A helical protein surface poses a particular chemical problem for a binder. Most of its backbone hydrogen-bonding groups are already paired, so recognition depends largely on fitting among side chains, covering the greasy ones without leaving polar ones buried and unpartnered. The site considered here is a mostly helical patch on S-adenosylmethionine decarboxylase from Bacteroidota, and the binder is a nanobody. Every structure and effect described is a prediction, and none rests on a binding measurement.

Target sequence: MSNIYKEGLHILATLKEVAMDKLSTYESFALLIQALITAHDLKDLGSVFHNFEGGGFTAVVCLSESHISIHTWPEYALLNMDIYLSNFSRVNDAVVEQLFAALQDYFGGVVHDLVKVKR

Starting nanobody: QVQLQESGGGLVQAGGSLRVSCAASGRTLMPVVMAWFRQAPGKEREFLAAMDVLRKTEYGDSVRGRFTISRDYAKNSVDLQLDGLRPEDTAVYYCAAVLRPIKTVSESEFDYWGQGTQVTVSS

Predicted starting complex, target first:
Amino acid sequence: MSNIYKEGLHILATLKEVAMDKLSTYESFALLIQALITAHDLKDLGSVFHNFEGGGFTAVVCLSESHISIHTWPEYALLNMDIYLSNFSRVNDAVVEQLFAALQDYFGGVVHDLVKVKR
Amino acid sequence: QVQLQESGGGLVQAGGSLRVSCAASGRTLMPVVMAWFRQAPGKEREFLAAMDVLRKTEYGDSVRGRFTISRDYAKNSVDLQLDGLRPEDTAVYYCAAVLRPIKTVSESEFDYWGQGTQVTVSS
Repeated sequence: MSNIYKEGLHILATLKEVAMDKLSTYESFALLIQALITAHDLKDLGSVFHNFEGGGFTAVVCLSESHISIHTWPEYALLNMDIYLSNFSRVNDAVVEQLFAALQDYFGGVVHDLVKVKR
Repeated sequence: QVQLQESGGGLVQAGGSLRVSCAASGRTLMPVVMAWFRQAPGKEREFLAAMDVLRKTEYGDSVRGRFTISRDYAKNSVDLQLDGLRPEDTAVYYCAAVLRPIKTVSESEFDYWGQGTQVTVSS
């Protein structure tokens, strides 16, 4: 059996021109991300969601196969995200791509500073 | 623990169009799959369309090309656009949902059902 570390796909992106109602609070995002995790048979080990006073939220979803993070900036109509899944027990590259597509569809806006790395 | 509420049914002339909507309420849960079925008097319930949270769609053979399913995550709702309606499309249209992925779309896979909305197509 091979003992070679298999690099996972890590997507980093900024979404700009995002509507304020999507950036202000985490509750709708949290419902979506939990449904997506279930749909992909991913395991949530714990998540932290926080709404800032004055608007905006931050979120980290800890998965057995790595993580998802979001940080919104309503004052700039943008958010930063990263999605990273390991390829240890199964290949998750398509899942990373599908999660990114679903989150872009939810938030809308324009993709900016998109980076895909294997690590 | 998901409640489903259909709306948008009514009377329409043959060849016309109608849009039915289903809202899933319950602030703690978003369904993984939402679907539409219909039942005409004296007939078995028929699958029409489904969409999962990944926007993967499936259509029943009798409605492929005429009906279009869409989903709004912010509203936690699913719509079915009904085009080219015929008198044979007259039925009660039901919304259904499940909180887990499913491999085949069948009536028994869905745990939550709405009360239905009547669509009547006149000639």

Residues are numbered sequentially along each chain, without an antibody numbering scheme. In the starting model, the nanobody's CDR1 loop lays M30 against target L31, L32 and A35, and V32 against target T38 and A39. In CDR2, V53 meets target A35 and L36, L54 covers target A39 and H40, and R55 forms a salt bridge with target D105. Framework residue Y73 rests on target L32. All changes are made in the nanobody, and each candidate is compared with the working design, the best one so far.

The first candidate, M30R + P101N, gives a large predicted loss. No reliable pose emerges, so we can reason only from the old contacts. M30 lies on a nonpolar patch, where arginine's charge would be costly to bury, while P101 in CDR3 only brushes target T38 and A39. The arginine is the likelier cause, though the pair does not isolate it.

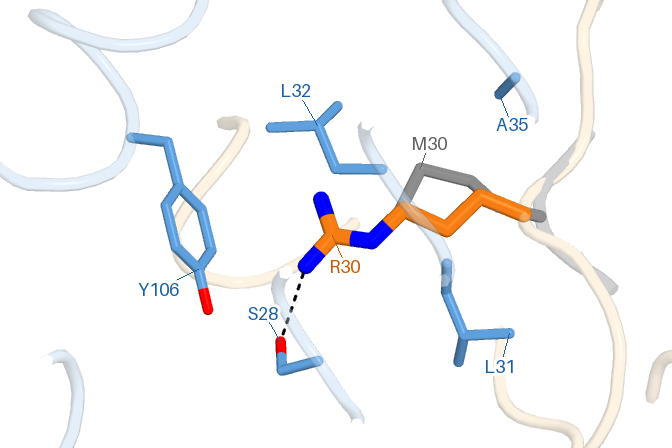
M30R near target L31, L32 and A35, with the old side chain in gray, the new one in orange and target residues in blue. In every panel, a dashed line is a polar contact in that particular model; a bond that most other predictions lack is treated as absent in the text.

L29N + R55A also brings a large predicted loss. The model cannot place this binder with confidence. L29 in CDR1 only grazes target L31, whereas R55 pairs with target D105, and alanine has neither the reach nor the charge to do that.

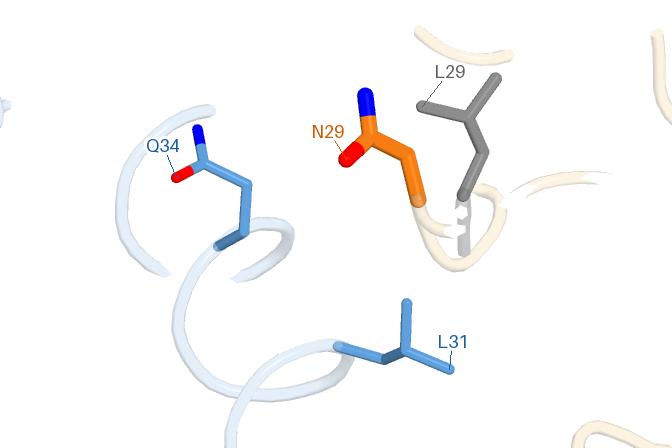
L29N beside target L31 and Q34.

With D52S + P101N, the result is a predicted gain. Position 52 in CDR2 has no consistent target contact as either residue. N101, however, turns proline's glancing touch into a closer fit against target A39, with hydrogen bonds to the target's T38 and A39 backbone and to D41. Where a helix ends, backbone carbonyls are left available, and asparagine's amide suits them. This probably explains the gain, although D52S may contribute indirectly. Both changes enter the working design.

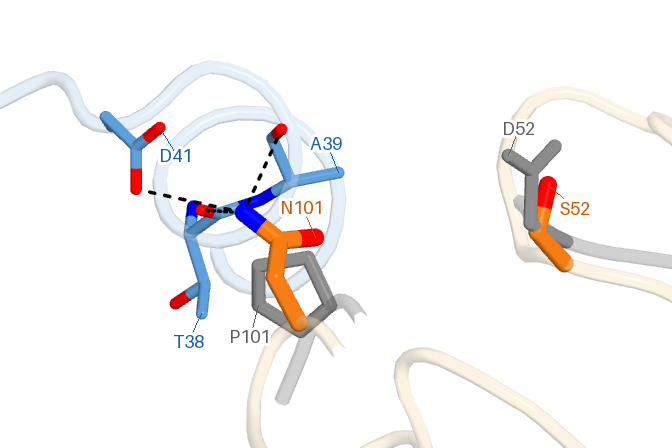
P101N and D52S, with target T38, A39 and D41.

M30I + M34F produces a large predicted loss. I30 touches the same target residues as methionine, L31, L32 and A35, and position 34 in CDR1 stays off the target, so the contacts do not explain the result. Branched isoleucine may fit less well than flexible methionine, or phenylalanine may disturb the nanobody's own packing.

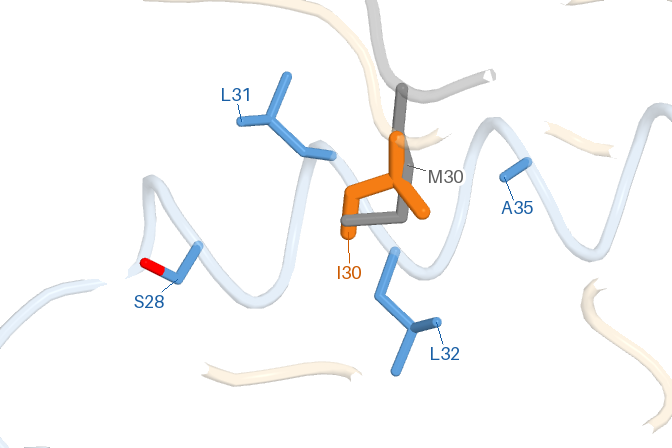
M30I among target S28, L31, L32 and A35.

For L29E + M30I, the predicted loss is again large. E29 keeps a slight touch on target L31 and gives up leucine's faint one on Q34, while I30 retains the same partners. The shared change casts suspicion on M30I: touching the same residues need not mean fitting them equally well.

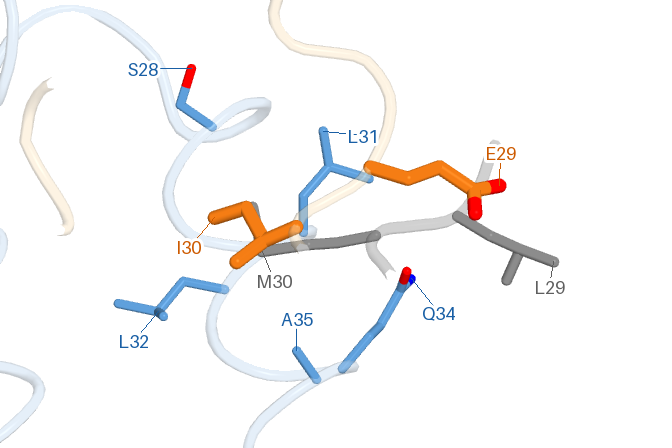
M30I and L29E, with target L31, L32, Q34 and A35.

L29F + N101L comes out as a predicted loss. F29 only skims target L31 despite its larger ring. L101 still lies against target A39, but its hydrocarbon side chain cannot replace the amide, and the hydrogen bonds to the target backbone and D41 disappear. Polar pairing appears to matter here.

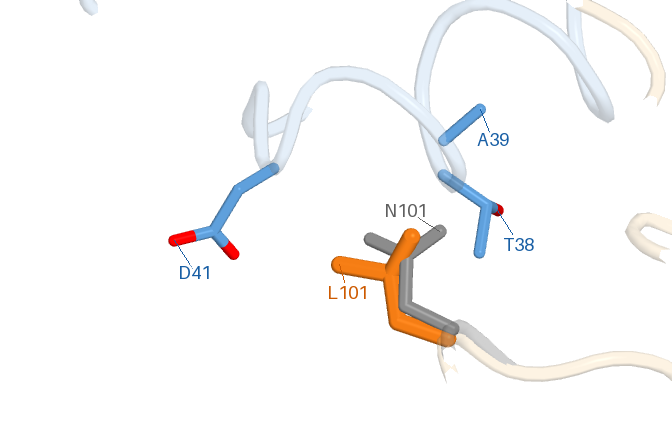
N101L next to target T38, A39 and D41.

L29Y + R55S leads to a large predicted loss, with no dependable pose. Tyrosine adds bulk at a position on the fringe of target L31 and Q34. Serine is polar, but too short and uncharged to replace arginine's salt bridge with target D105.

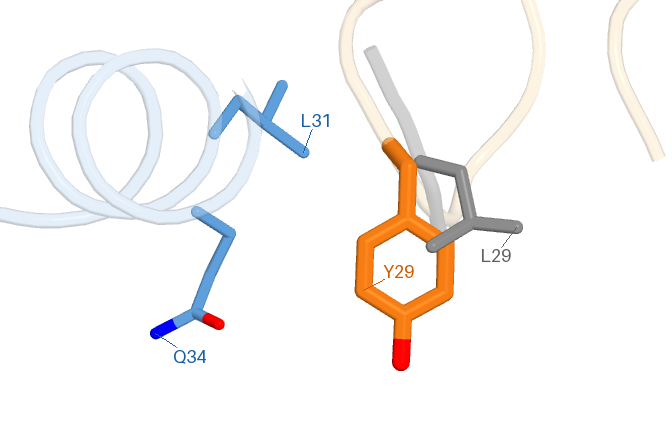
L29Y near target L31 and Q34.

The next candidate, R55E + N101L, suffers a large predicted loss. Its placement is uncertain, but the old contacts suggest why. Glutamate would face target D105 with a like charge, and leucine removes the amide that bonds near target D41.

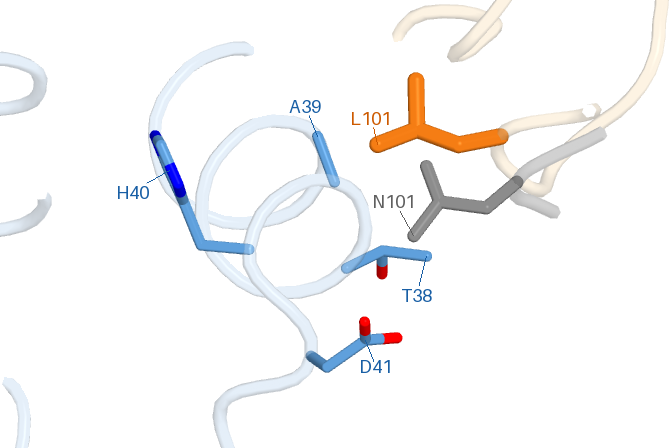
N101L with target T38, A39, H40 and D41, the variant laid onto the working design's pose.

P31A + N101Y yields a large predicted loss and no trustworthy complex. P31 in CDR1 has only light contact with target A35, but its ring restrains the backbone between binder M30 and V32. Tyrosine can form hydrogen bonds, yet its hydroxyl lies much farther out than asparagine's amide. Either change could be responsible.

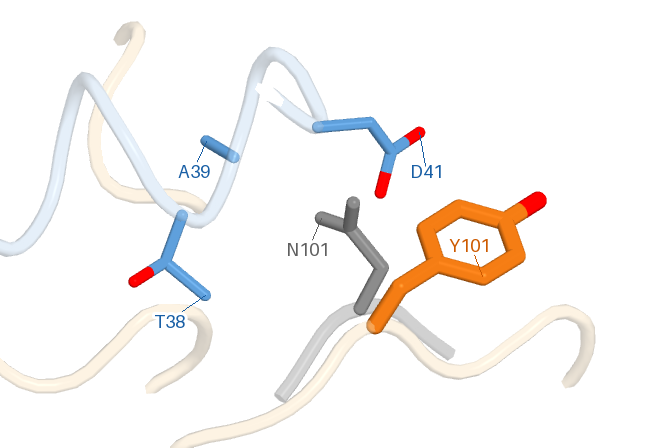
N101Y with target T38, A39 and D41, the variant laid onto the working design's pose.

A large predicted loss follows from P31G + L54I as well. The binder finds no settled position. Glycine would loosen CDR1, while isoleucine moves a branch next to the backbone where leucine met target A39 and H40. Flexibility and shape are both possible explanations.

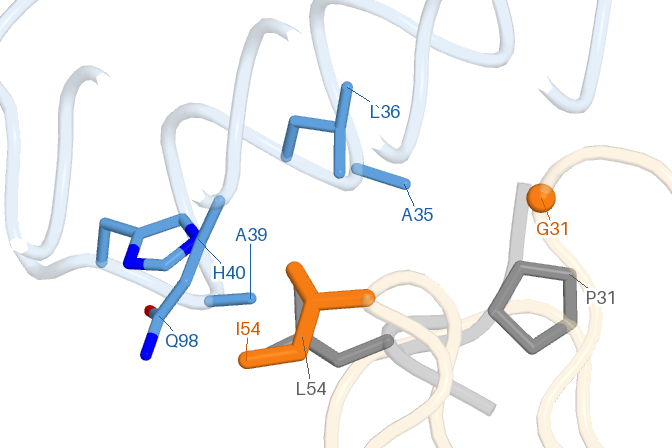
L54I and P31G, with target A35, L36, A39 and H40.

T28I + R100S registers a predicted loss. In CDR1, I28 keeps threonine's marginal contact with target L31 but not with Q34. In CDR3, S100 brushes target T38 just as arginine did, and binder V32 even gains contact with target A35. These small shifts offer no clear explanation.

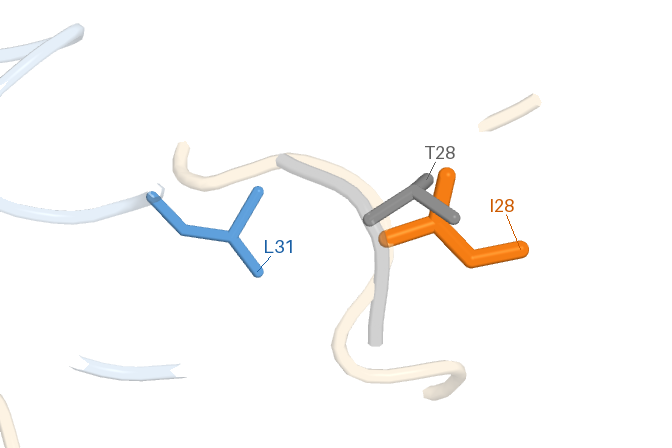
T28I beside target L31, the old binder laid onto the new pose.

M30I + L99T ends in a large predicted loss, without a credible pose. L99 in CDR3 hardly reaches target T38, so any role it has may lie in supporting its loop. The recurring M30I, over target L31, L32 and A35, remains a suspect.

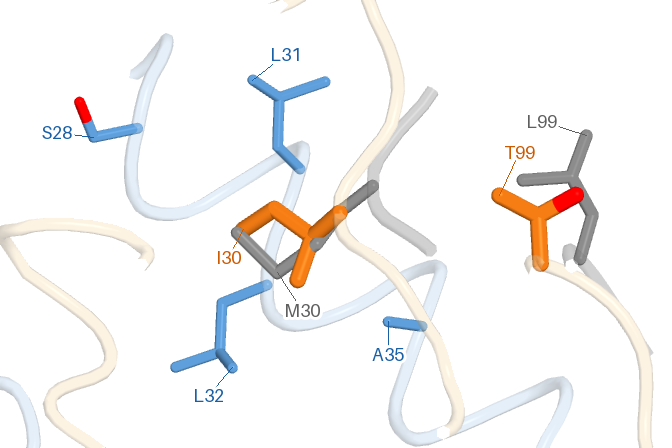
M30I and L99T, with target S28, L31, L32 and A35.

T28L + L29I shows a predicted loss. L28 sits more firmly on target L31 than threonine did, I29 only grazes it, and neither retains the faint contact with target Q34. The cause is unclear, but extra hydrophobic contact at this edge does not guarantee a gain.

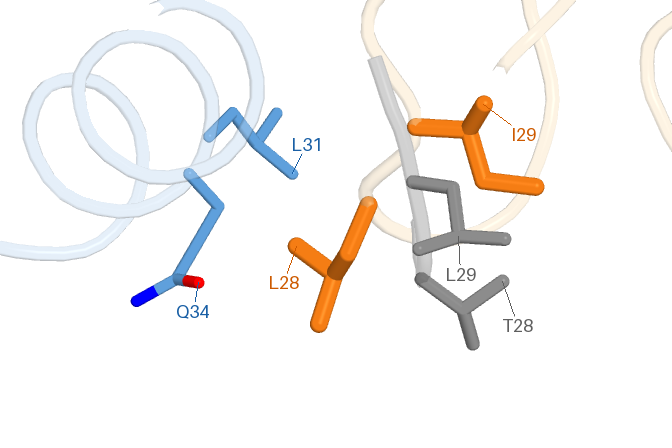
L29I and T28L near target L31 and Q34.

Combining M30I + R55G gives a large predicted loss. The model offers no firm arrangement to inspect. This pair reshapes the side chain on the target's leucine patch and removes the one that pairs with target D105, so it plausibly weakens both the nonpolar and the charged contact.

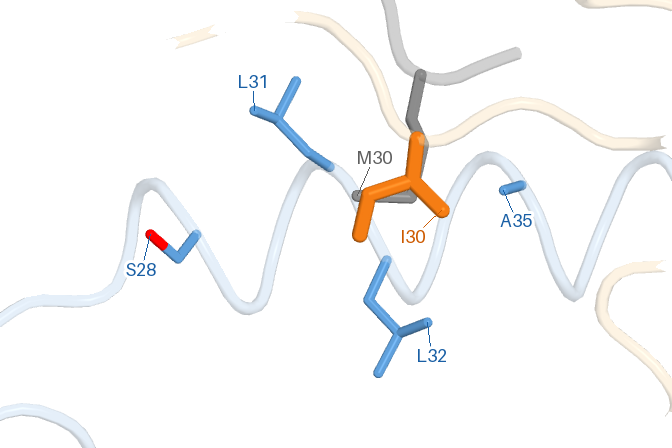
M30I against target S28, L31, L32 and A35.

For L29N + P31D, the outcome is a large predicted loss, and the pose is unresolved. Both original residues touch the target only lightly. Aspartate, though, removes proline's restraint and would bring a charge close to nonpolar target A35.

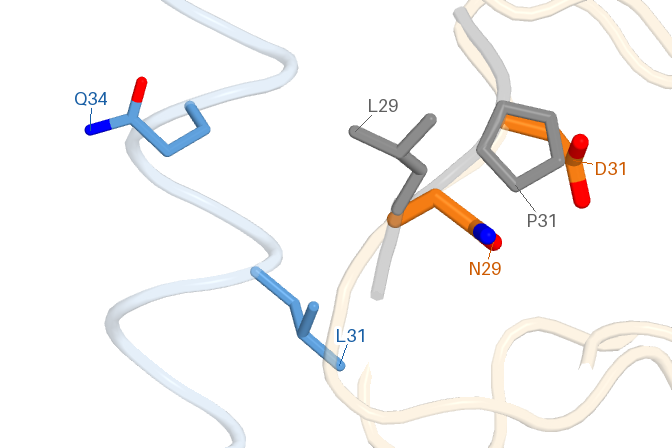
L29N and P31D, with target L31 and Q34.

V53Y + R55N incurs a large predicted loss. No convincing complex forms in the model. Compact valine fits against target A35 and L36, where a tyrosine ring may lack room, and neutral asparagine cannot maintain the salt bridge with target D105.

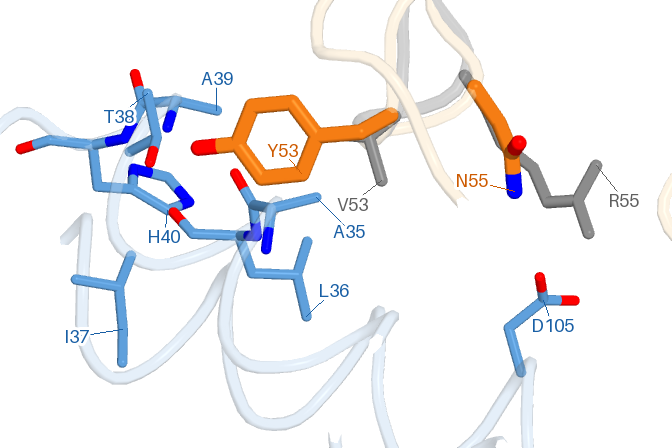
V53Y and R55N with target A35, L36, A39, H40 and D105, the variant laid onto the working design's pose.

L29E + L54A delivers a large predicted gain. E29 only skims target L31. A54 keeps contact with target H40 and lets go of A39, while new contacts appear elsewhere: binder V32 reaches target A35, and binder Y73 reaches target A102 and D105. One reading is that the smaller side chain at 54 lets the nanobody settle more closely, while glutamate suits a largely exposed position. Neither change is tested alone, but this result suggests that M30I caused the earlier loss with L29E. Both changes join the working design.

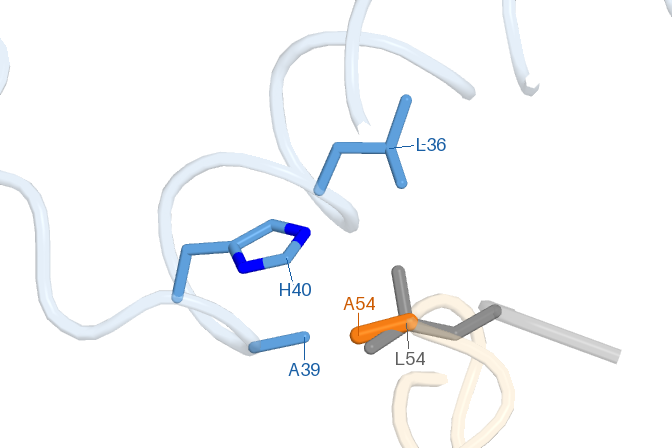
L54A next to target L36, A39 and H40.

E29P + P31T results in a large predicted loss. P29 has no consistent target contact, and T31 touches target A35 as lightly as proline did. Farther away, binder A74 loses its backbone hydrogen bond to target K22, and binder N101 loses its bond to the backbone of target T38. Moving the proline may reshape CDR1 and shift the whole binder.

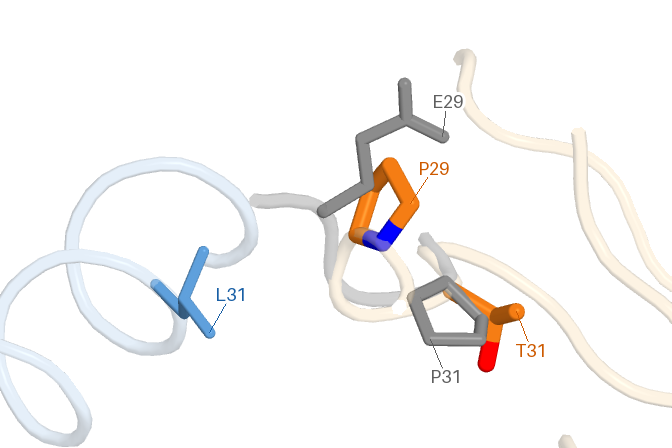
P31T and E29P, with target L31.

The best design overall therefore carries L29E + D52S + L54A + P101N. It represents a large predicted gain over the start, and its interface is modelled with confidence.

Final nanobody: QVQLQESGGGLVQAGGSLRVSCAASGRTEMPVVMAWFRQAPGKEREFLAAMSVARKTEYGDSVRGRFTISRDYAKNSVDLQLDGLRPEDTAVYYCAAVLRNIKTVSESEFDYWGQGTQVTVSS

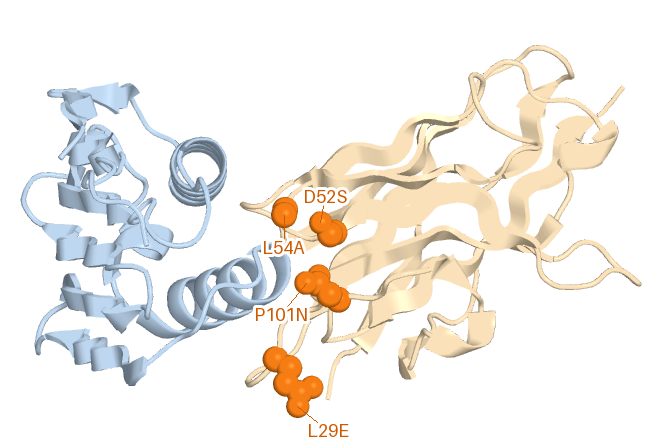
The final complex, with the target in pale blue, the binder in pale orange and the side chains that differ from the start as orange spheres.

For this target, the predictions favor a close nonpolar fit along the helix, with polar partners at its edges. Binder M30 covers target L31, L32 and A35, and the compact valines at 32 and 53 cover target A35, L36, T38 and A39 between them. A small alanine at 54 suffices beside target H40. Framework Y73 spans target L32, A102, D105 and Y106, with neighboring A74 making a backbone hydrogen bond to target K22. The polar needs appear specific: a long, positive arginine at 55 for target D105, and a short amide at 101 for the target's T38 backbone and D41.

The predictions argue against replacing binder M30 with a branched or charged residue, removing the charge at 55, giving up the proline at 31, or putting leucine or tyrosine at 101. Added hydrophobic bulk at 28 and 29 brings no predicted benefit, whereas glutamate is accommodated at 29. Because the changes come in pairs, these preferences are inferences, and they are firmest for positions 30, 31 and 55, where every candidate that replaces the original residue shows a large predicted loss.